# Fitting a minibinder to a FeoA-like domain

The surface this binder covers combines an exposed strand edge, small hydrophobic side chains and a helix bearing charged residues. It belongs to a ferrous iron transporter FeoA-like domain-containing protein from the Terrabacteria group.

Target sequence: MTLDELPRSGRAMVTGLDASGAARRRLMDLGVLPGVEVTAEGTSPLGDPTAYRVRDTVIALRRVQARGIHVVLWGER

Starting 85-residue minibinder: SISKEMIAYALGVIFDEIKKNNLEEGDYILVVYKGSKETLLVEITKAKRKIDPDTKKPWYRFTFLIINLKTGKPITVIADVDIVQ

Here is the predicted structure of the unmutated complex.
């Protein structure tokens, strides 16, 4: 699944990024890395952006960015 | 405190204002949240301008401080905004 599909308060682990080059580095610089846990905080009523918690940082991503971030649900054991 | 819905609402508003008005470090807006009528301060505490080497287009990394003025509890959000010029 992709990060934009994560429900509110959902927890996921990043498995991969579609972006390459500078766009990829921008995401990684924000802490979006394979193996990192991400939690969905909430989406603007206008549909963009969505706030995500990555470790100790809250970041905002637009849907076009989040759609390129592949995740698996975290804590479904 | 600031709910997840308030954070998202404030971000949507300041993203729009940045596109319209070229807001910079030190600029802020006040946002009235419709659900509770609470007022949020959204301040740009840091703005770093970058040029994407692949597209040659400018973008900014903003740090926002969002404060519910009723409760005074802040939260920091980092976001990248691509400026169309």
């Amino acid at each position: 699944m992709t990060l934009d599909e994560l429900p509110r308060s959902g927890r996921a682990m990043v498995t991969g990024l579609d972006a390459s080059g500078a766009a990829r580095r921008r995401l990684m610089d924000l802490g979006v890395l394979p193996g990192v846990e991400v939690t969905a905080e909430g989406t603007s009523p206008l549909g963009d952006p969505t706030a995500y918690r990555v470790r100790d940082t809250v970041i905002a991503l637009r849907r076009v960015q989040a759609r390129g971030i592949h995740v698996v649900l975290w804590g479904e054991r | 405190s600031i709910s997840k819905e308030m954070i998202a609402y404030a971000l949507g508003v300041i993203f729009d204002e940045i596109k319209k008005n070229n807001l910079e470090e030190g600029d802020y807006i006040l946002v009235v949240y419709k659900g509770s009528k609470e007022t949020l301060l959204v301040e740009i505490t840091k703005a770093k301008r970058k040029i994407d080497p692949d597209t040659k287009k400018p973008w900014y990394r903003f740090t926002f401080l969002i404060i519910n003025l009723k409760t005074g509890k802040p939260i920091t959000v980092i976001a990248d905004v691509d400026i169309v010029q």

The binder's fourth strand pairs with the target backbone at V58 and A60, while its first helix lies alongside. Every structure, gain, loss and tie here is computed rather than measured.

Each mutant is built on the best design so far, called the template. Residues belong to the binder unless marked as the target's.

## L11T/D52N/R61Y

Problem: Is L11T/D52N/R61Y predicted to bind more strongly?

Solution: No, it is predicted to be weaker, with no reliable pose. In the template, helix residue L11 rests on target P49 and A60, D52 only grazes the target, and R61 in strand 3 hydrogen-bonds to the backbone of target R26. Losing leucine's bulk or arginine's hydrogen bond could be responsible.

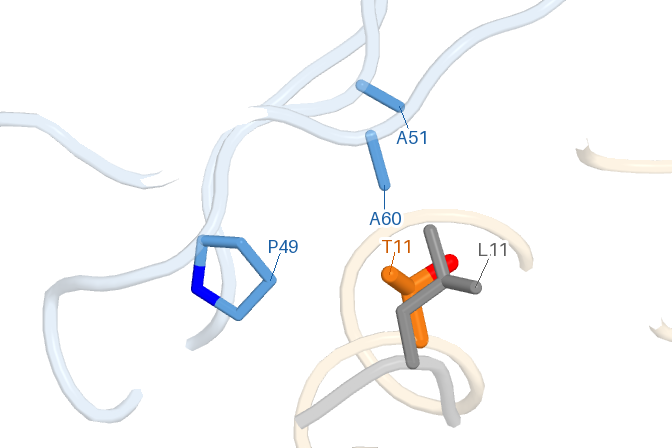
L11T beside target P49, A51 and A60, with the old side chain gray, the new one orange and target residues blue. Each close-up shows one of several predicted models, with close polar atoms joined by dashes; the text follows the consensus of the predictions, so the two can differ.

## Y9K/F15K

Problem: How should Y9K/F15K rank against the template?

Solution: Far below it in predicted binding. Both aromatics sit on the first helix, Y9 against target P45 and F15 against target P49 and A60. The mutant's placement is uncertain, but charged lysines probably suit these nonpolar surfaces poorly.

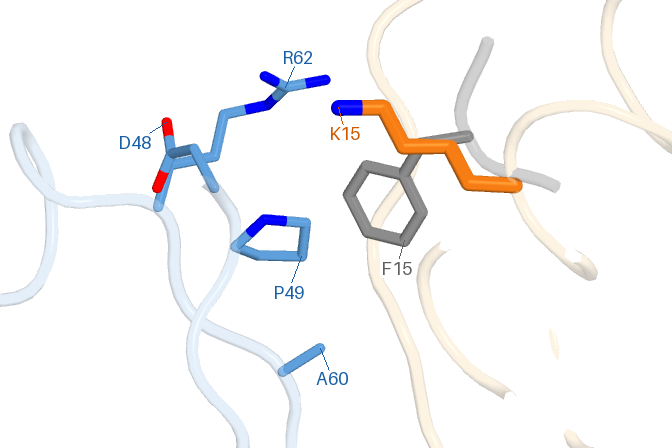
F15K with target D48, P49, A60 and R62.

## K4R/W59Y

Problem: Imagine the template with only K4R/W59Y changed. How would its predicted affinity compare?

Solution: It comes out lower. K4 originally touches target E41 and hydrogen-bonds to target S9, while W59 in strand 3 lies against target R26. Tyrosine may offer that arginine too little ring surface, though no dependable structure supports this and K4R may contribute.

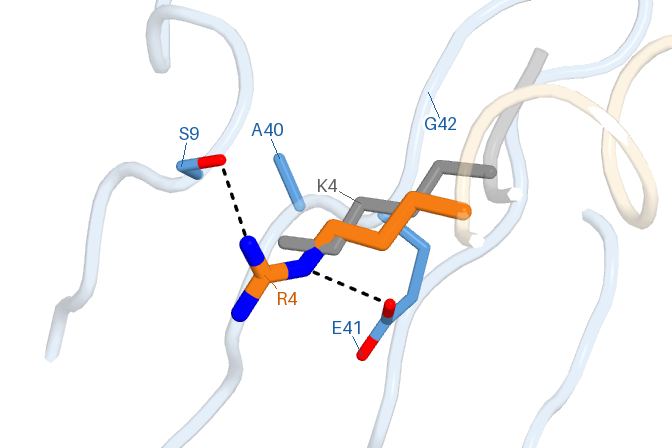
K4R with target S9, A40, E41 and G42.

## Y60T/V81I

Problem: Is Y60T/V81I a stronger binder in the predictions?

Solution: Yes, and it becomes the template. Neither position, in strands 3 and 4 respectively, touches the target steadily before or after, and K4 loses its hydrogen bond to target S9. The contacts do not explain the gain.

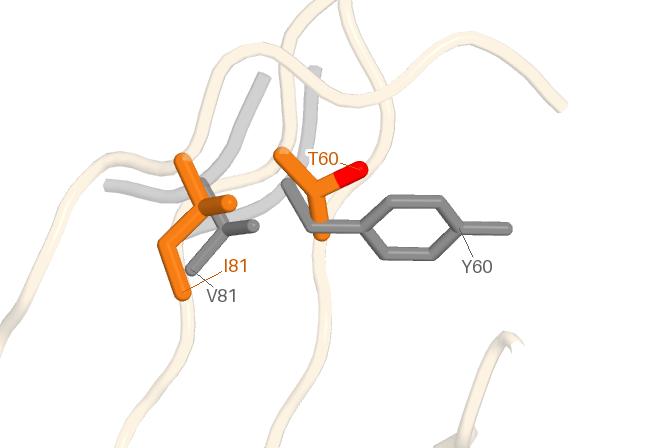
V81I and Y60T, with no target residue close enough to draw.

## A8E/F15M

Problem: Where should A8E/F15M rank relative to the template?

Solution: Far lower in predicted binding, without a trustworthy pose. A8 fits against target G42 and T43, where glutamate may be too large and too polar. Methionine also removes the ring covering target P49, A60 and R62, so either replacement could matter.

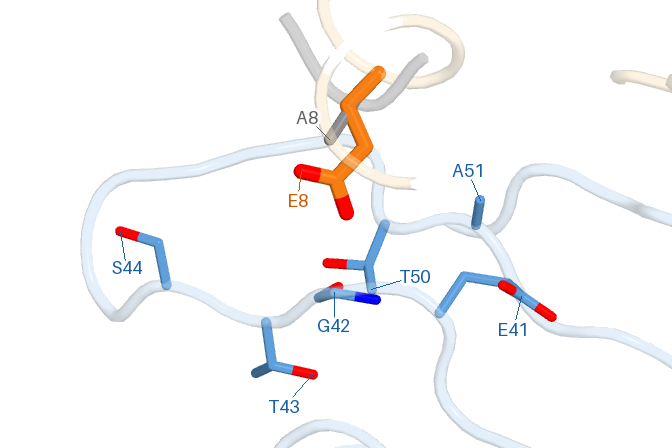
A8E with target E41, G42, T43, S44, T50 and A51.

## A8V/F15L/W59Y

Problem: Suppose the template carries A8V/F15L/W59Y. What happens to its computed affinity?

Solution: It falls sharply, and no clear binding geometry emerges. Branched valine may crowd target G42 and T43, while the other replacements shrink side chains that meet target P49 and R26. Their effects cannot be separated here.

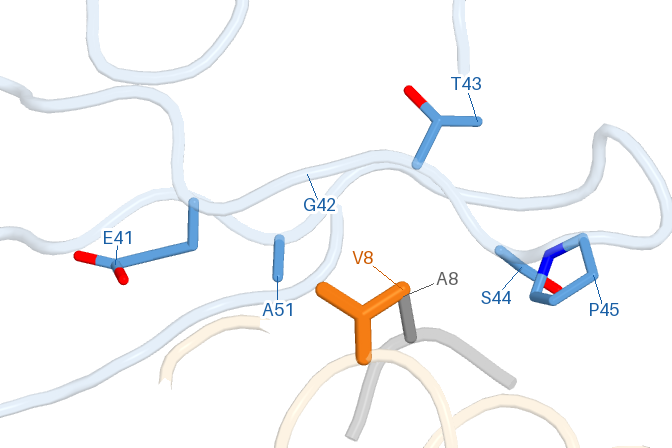
A8V with target E41, G42, T43, S44, P45 and A51.

## F15Y/D54N

Problem: Should we expect F15Y/D54N to bind more strongly?

Solution: No, the prediction is much weaker binding, with an unresolved pose. Tyrosine adds a hydroxyl where F15 meets target P49, A60 and R62, and burying it could be costly. Neutralizing loop residue D54 might also weaken its hydrogen bond to the backbone of target A22.

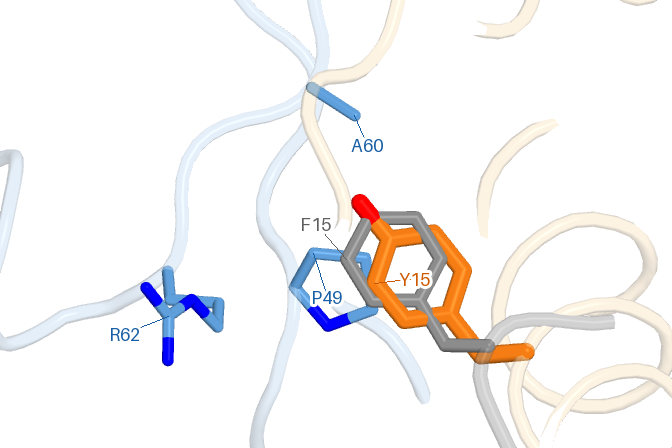
F15Y with target P49, A60 and R62.

## Y9F/F15N

Problem: How should Y9F/F15N be ranked against the template?

Solution: Far beneath it in modelled binding. Y9F keeps the ring that meets target P45, whereas F15N puts a small polar amide where phenylalanine covers target P49 and A60. That makes F15N the likelier cause, although it is not tested alone and the pose is uncertain.

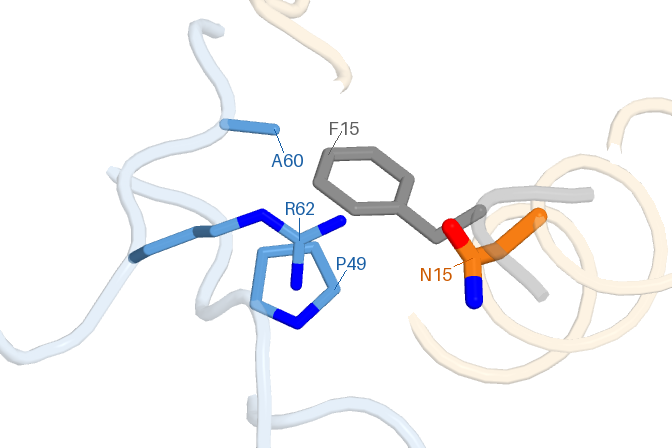
F15N with target P49, A60 and R62.

## E5T/V77R

Problem: If only E5T/V77R distinguishes a mutant from the template, how does its predicted affinity compare?

Solution: It is much lower, with no convincing placement. E5T removes the charge behind a salt bridge to target R8. V77 lies against target V58, I59 and A60, where a long, charged arginine could disrupt the strand pairing.

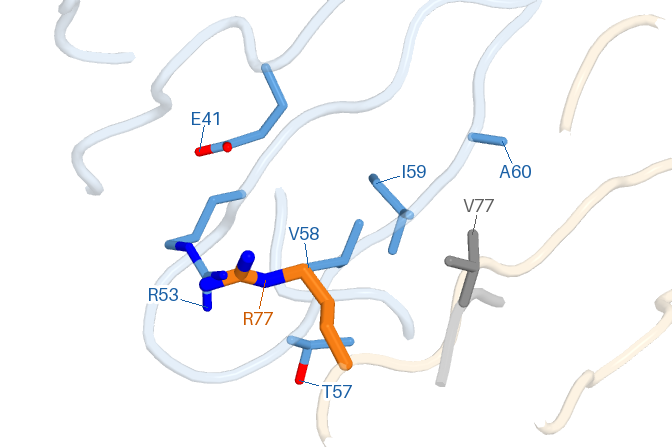
V77R laid onto the earlier design's pose, with target E41, R53, T57, V58, I59 and A60.

## K19E/T39P/T45I

Problem: Is K19E/T39P/T45I computed to be a stronger binder?

Solution: Yes, by a large margin, and all three replacements carry forward. On the first helix, K19 has no steady partner, but E19 forms a salt bridge with target R62. This charge match is a plausible source of the gain, though P39 and I45, which lack steady target contacts, could help indirectly. Elsewhere, Y9 gains contact with target L46 and Y33 with target P45, while L11 leaves target A60.

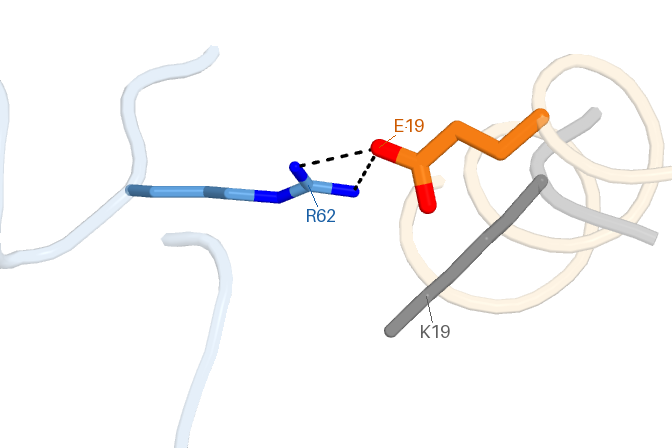
K19E with target R62.

## K48E/I67T/I75K

Problem: Where does K48E/I67T/I75K rank against the template?

Solution: Below it in predicted binding. In strand 4, I75 only brushes target V58, while K75 brings a positive charge near target R53. Positions 48 and 67 stay off the interface. L11 regains target A60, but the recent Y9 and Y33 contacts disappear, as does a salt bridge from K4 to target E41. No single replacement can be blamed.

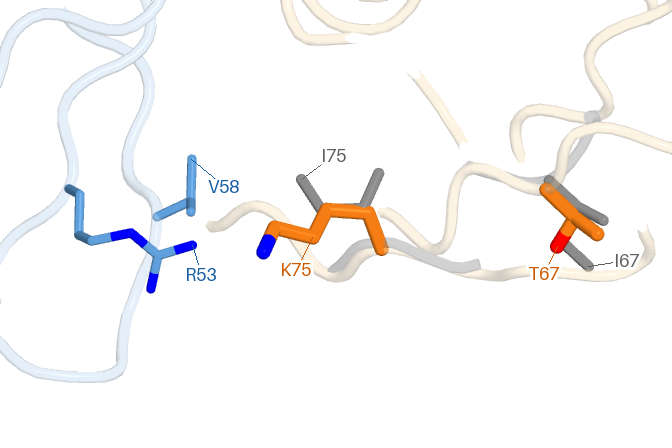
I75K and I67T with target R53 and V58.

## K4N/F15L

Problem: Picture the template with just K4N/F15L. How would its modelled affinity compare?

Solution: It is roughly unchanged, and the template stays. N4 trades the salt bridge with target E41 for a hydrogen bond to that residue's backbone. L15 keeps target P49 but loses target A60 and R62, while D16 gains a salt bridge to that arginine, perhaps compensating. Leucine is therefore tolerated at position 15 in this setting.

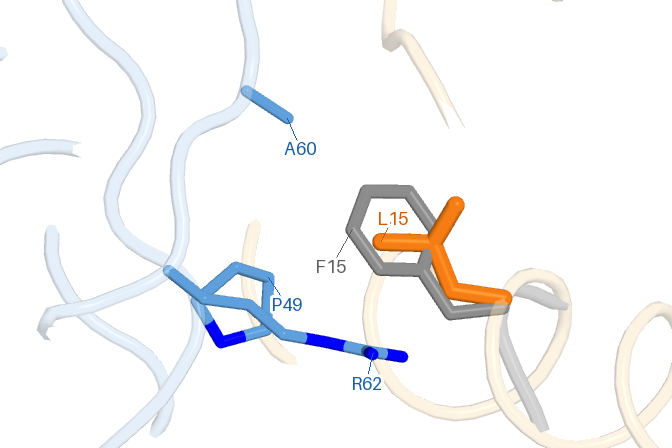
F15L with target P49, A60 and R62.

## Y28K/P74S/I75K

Problem: Is Y28K/P74S/I75K predicted to bind more tightly?

Solution: Yes, and it becomes the template. K75 now rests against target V58, presumably through its hydrocarbon stem, and L11 recovers target A60. K4 loses its salt bridge to target E41, and Y33 leaves target P45. Positions 28 and 74 make no steady target contact. Since I75K also appears in a losing mutant, the accompanying replacements seem to matter.

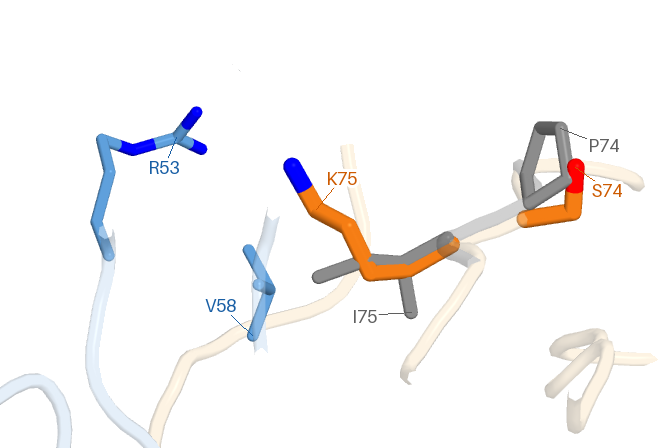
I75K and P74S with target R53 and V58.

## E19Q/D52P/I81V

Problem: How should E19Q/D52P/I81V place against the template?

Solution: Far below it in computed binding. Neutral Q19 loses the salt bridge to target R62, consistent with that charge being useful. P52 gives up slight contacts with target A22, A23 and R26, and neighboring P53 leaves target A22, suggesting a shifted loop. Position 81 only skims target R62 either way, and I78 gains contact with target L30.

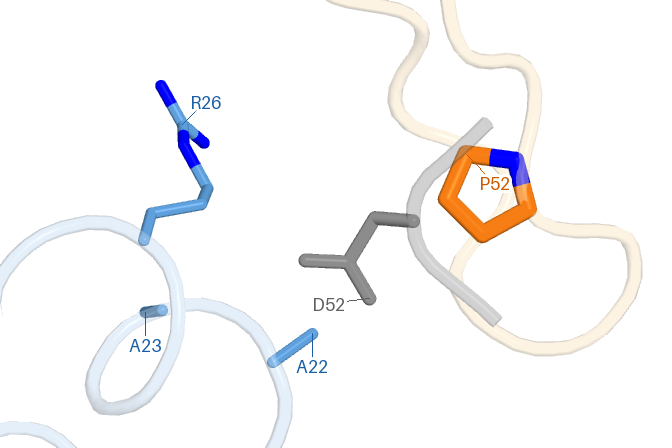
D52P with target A22, A23 and R26.

## Y9E/E17K/E19K

Problem: Imagine changing only Y9E/E17K/E19K in the first helix. How would expected affinity compare?

Solution: It is far lower. K19 loses the salt bridge to target R62, which would tend to repel it. E9 still touches target P45 but offers no ring to lay against the proline, and position 17 has no steady partner. New contacts from L11 to target A51 and I78 to target L30 apparently do not compensate.

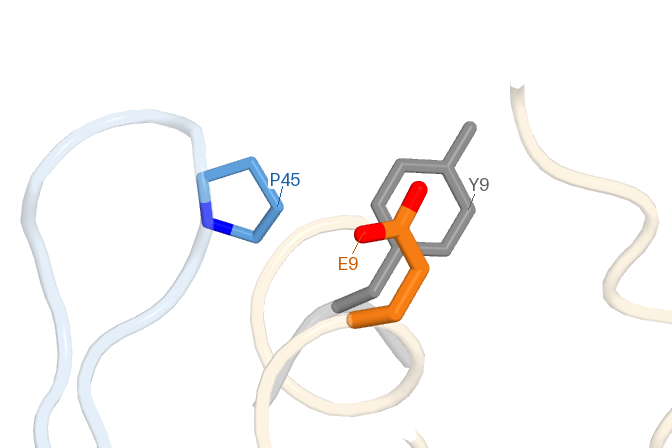
Y9E with target P45.

## K4H/E5R

Problem: Is K4H/E5R a stronger binder as modelled?

Solution: Yes, and both replacements are kept. Near the helix's start, H4 retains contact with target E41 and adds a hydrogen bond to its backbone, while K75 gains a salt bridge to the same glutamate. E5 has no steady contact in this template, and R5 sits near the like charge of target R8. The new bonds may outweigh that repulsion.

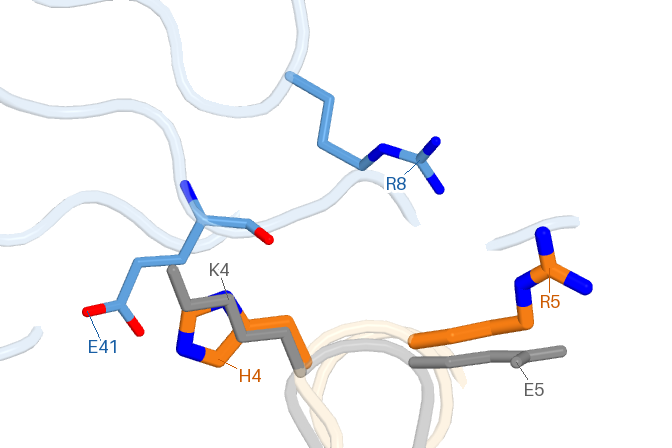
K4H and E5R with target R8 and E41.

## The resulting design

The best design combines Y60T/V81I, K19E/T39P/T45I, Y28K/P74S/I75K and K4H/E5R. It is predicted to bind far better than the start, with a confidently modelled interface.

Final sequence: SISHRMIAYALGVIFDEIEKNNLEEGDKILVVYKGSKEPLLVEIIKAKRKIDPDTKKPWTRFTFLIINLKTGKSKTVIADIDIVQ

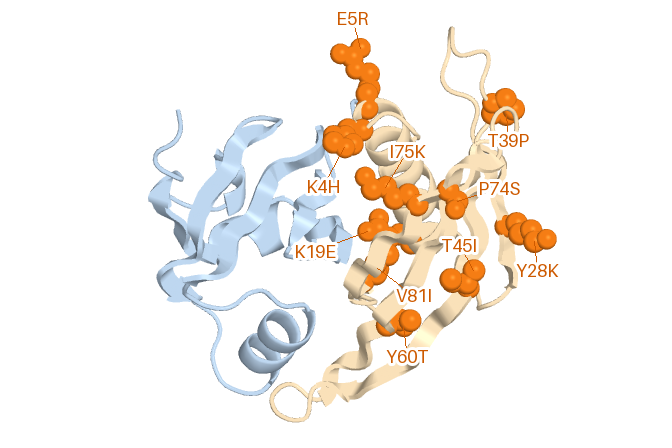
The final complex, with the target pale blue, the binder pale orange and side chains that differ from the start as orange spheres.

## What this target wants

The predictions favor a paired strand, with I78 hydrogen-bonding through its backbone to target V58 and A60, and nonpolar V77 beside it. On the helix, they favor small A8 against target G42 and T43, aromatic Y9 on target P45, and hydrophobic L11 and F15 over target P49 and A60. Leucine can serve at position 15 in at least one setting.

Around this core, the favored design places acidic E19 opposite target R62, and hydrogen-bonding H4 and basic K75 at target E41. Aromatic W59, the R61 hydrogen bond and acidic D80 and D82 all engage target R26, while P53 and D54 hold target A22.

The predictions argue against polar residues at 15, larger ones at 8, arginine at 77 and losing the negative charge at 19. Each warning is an inference, because every mutant combines several replacements.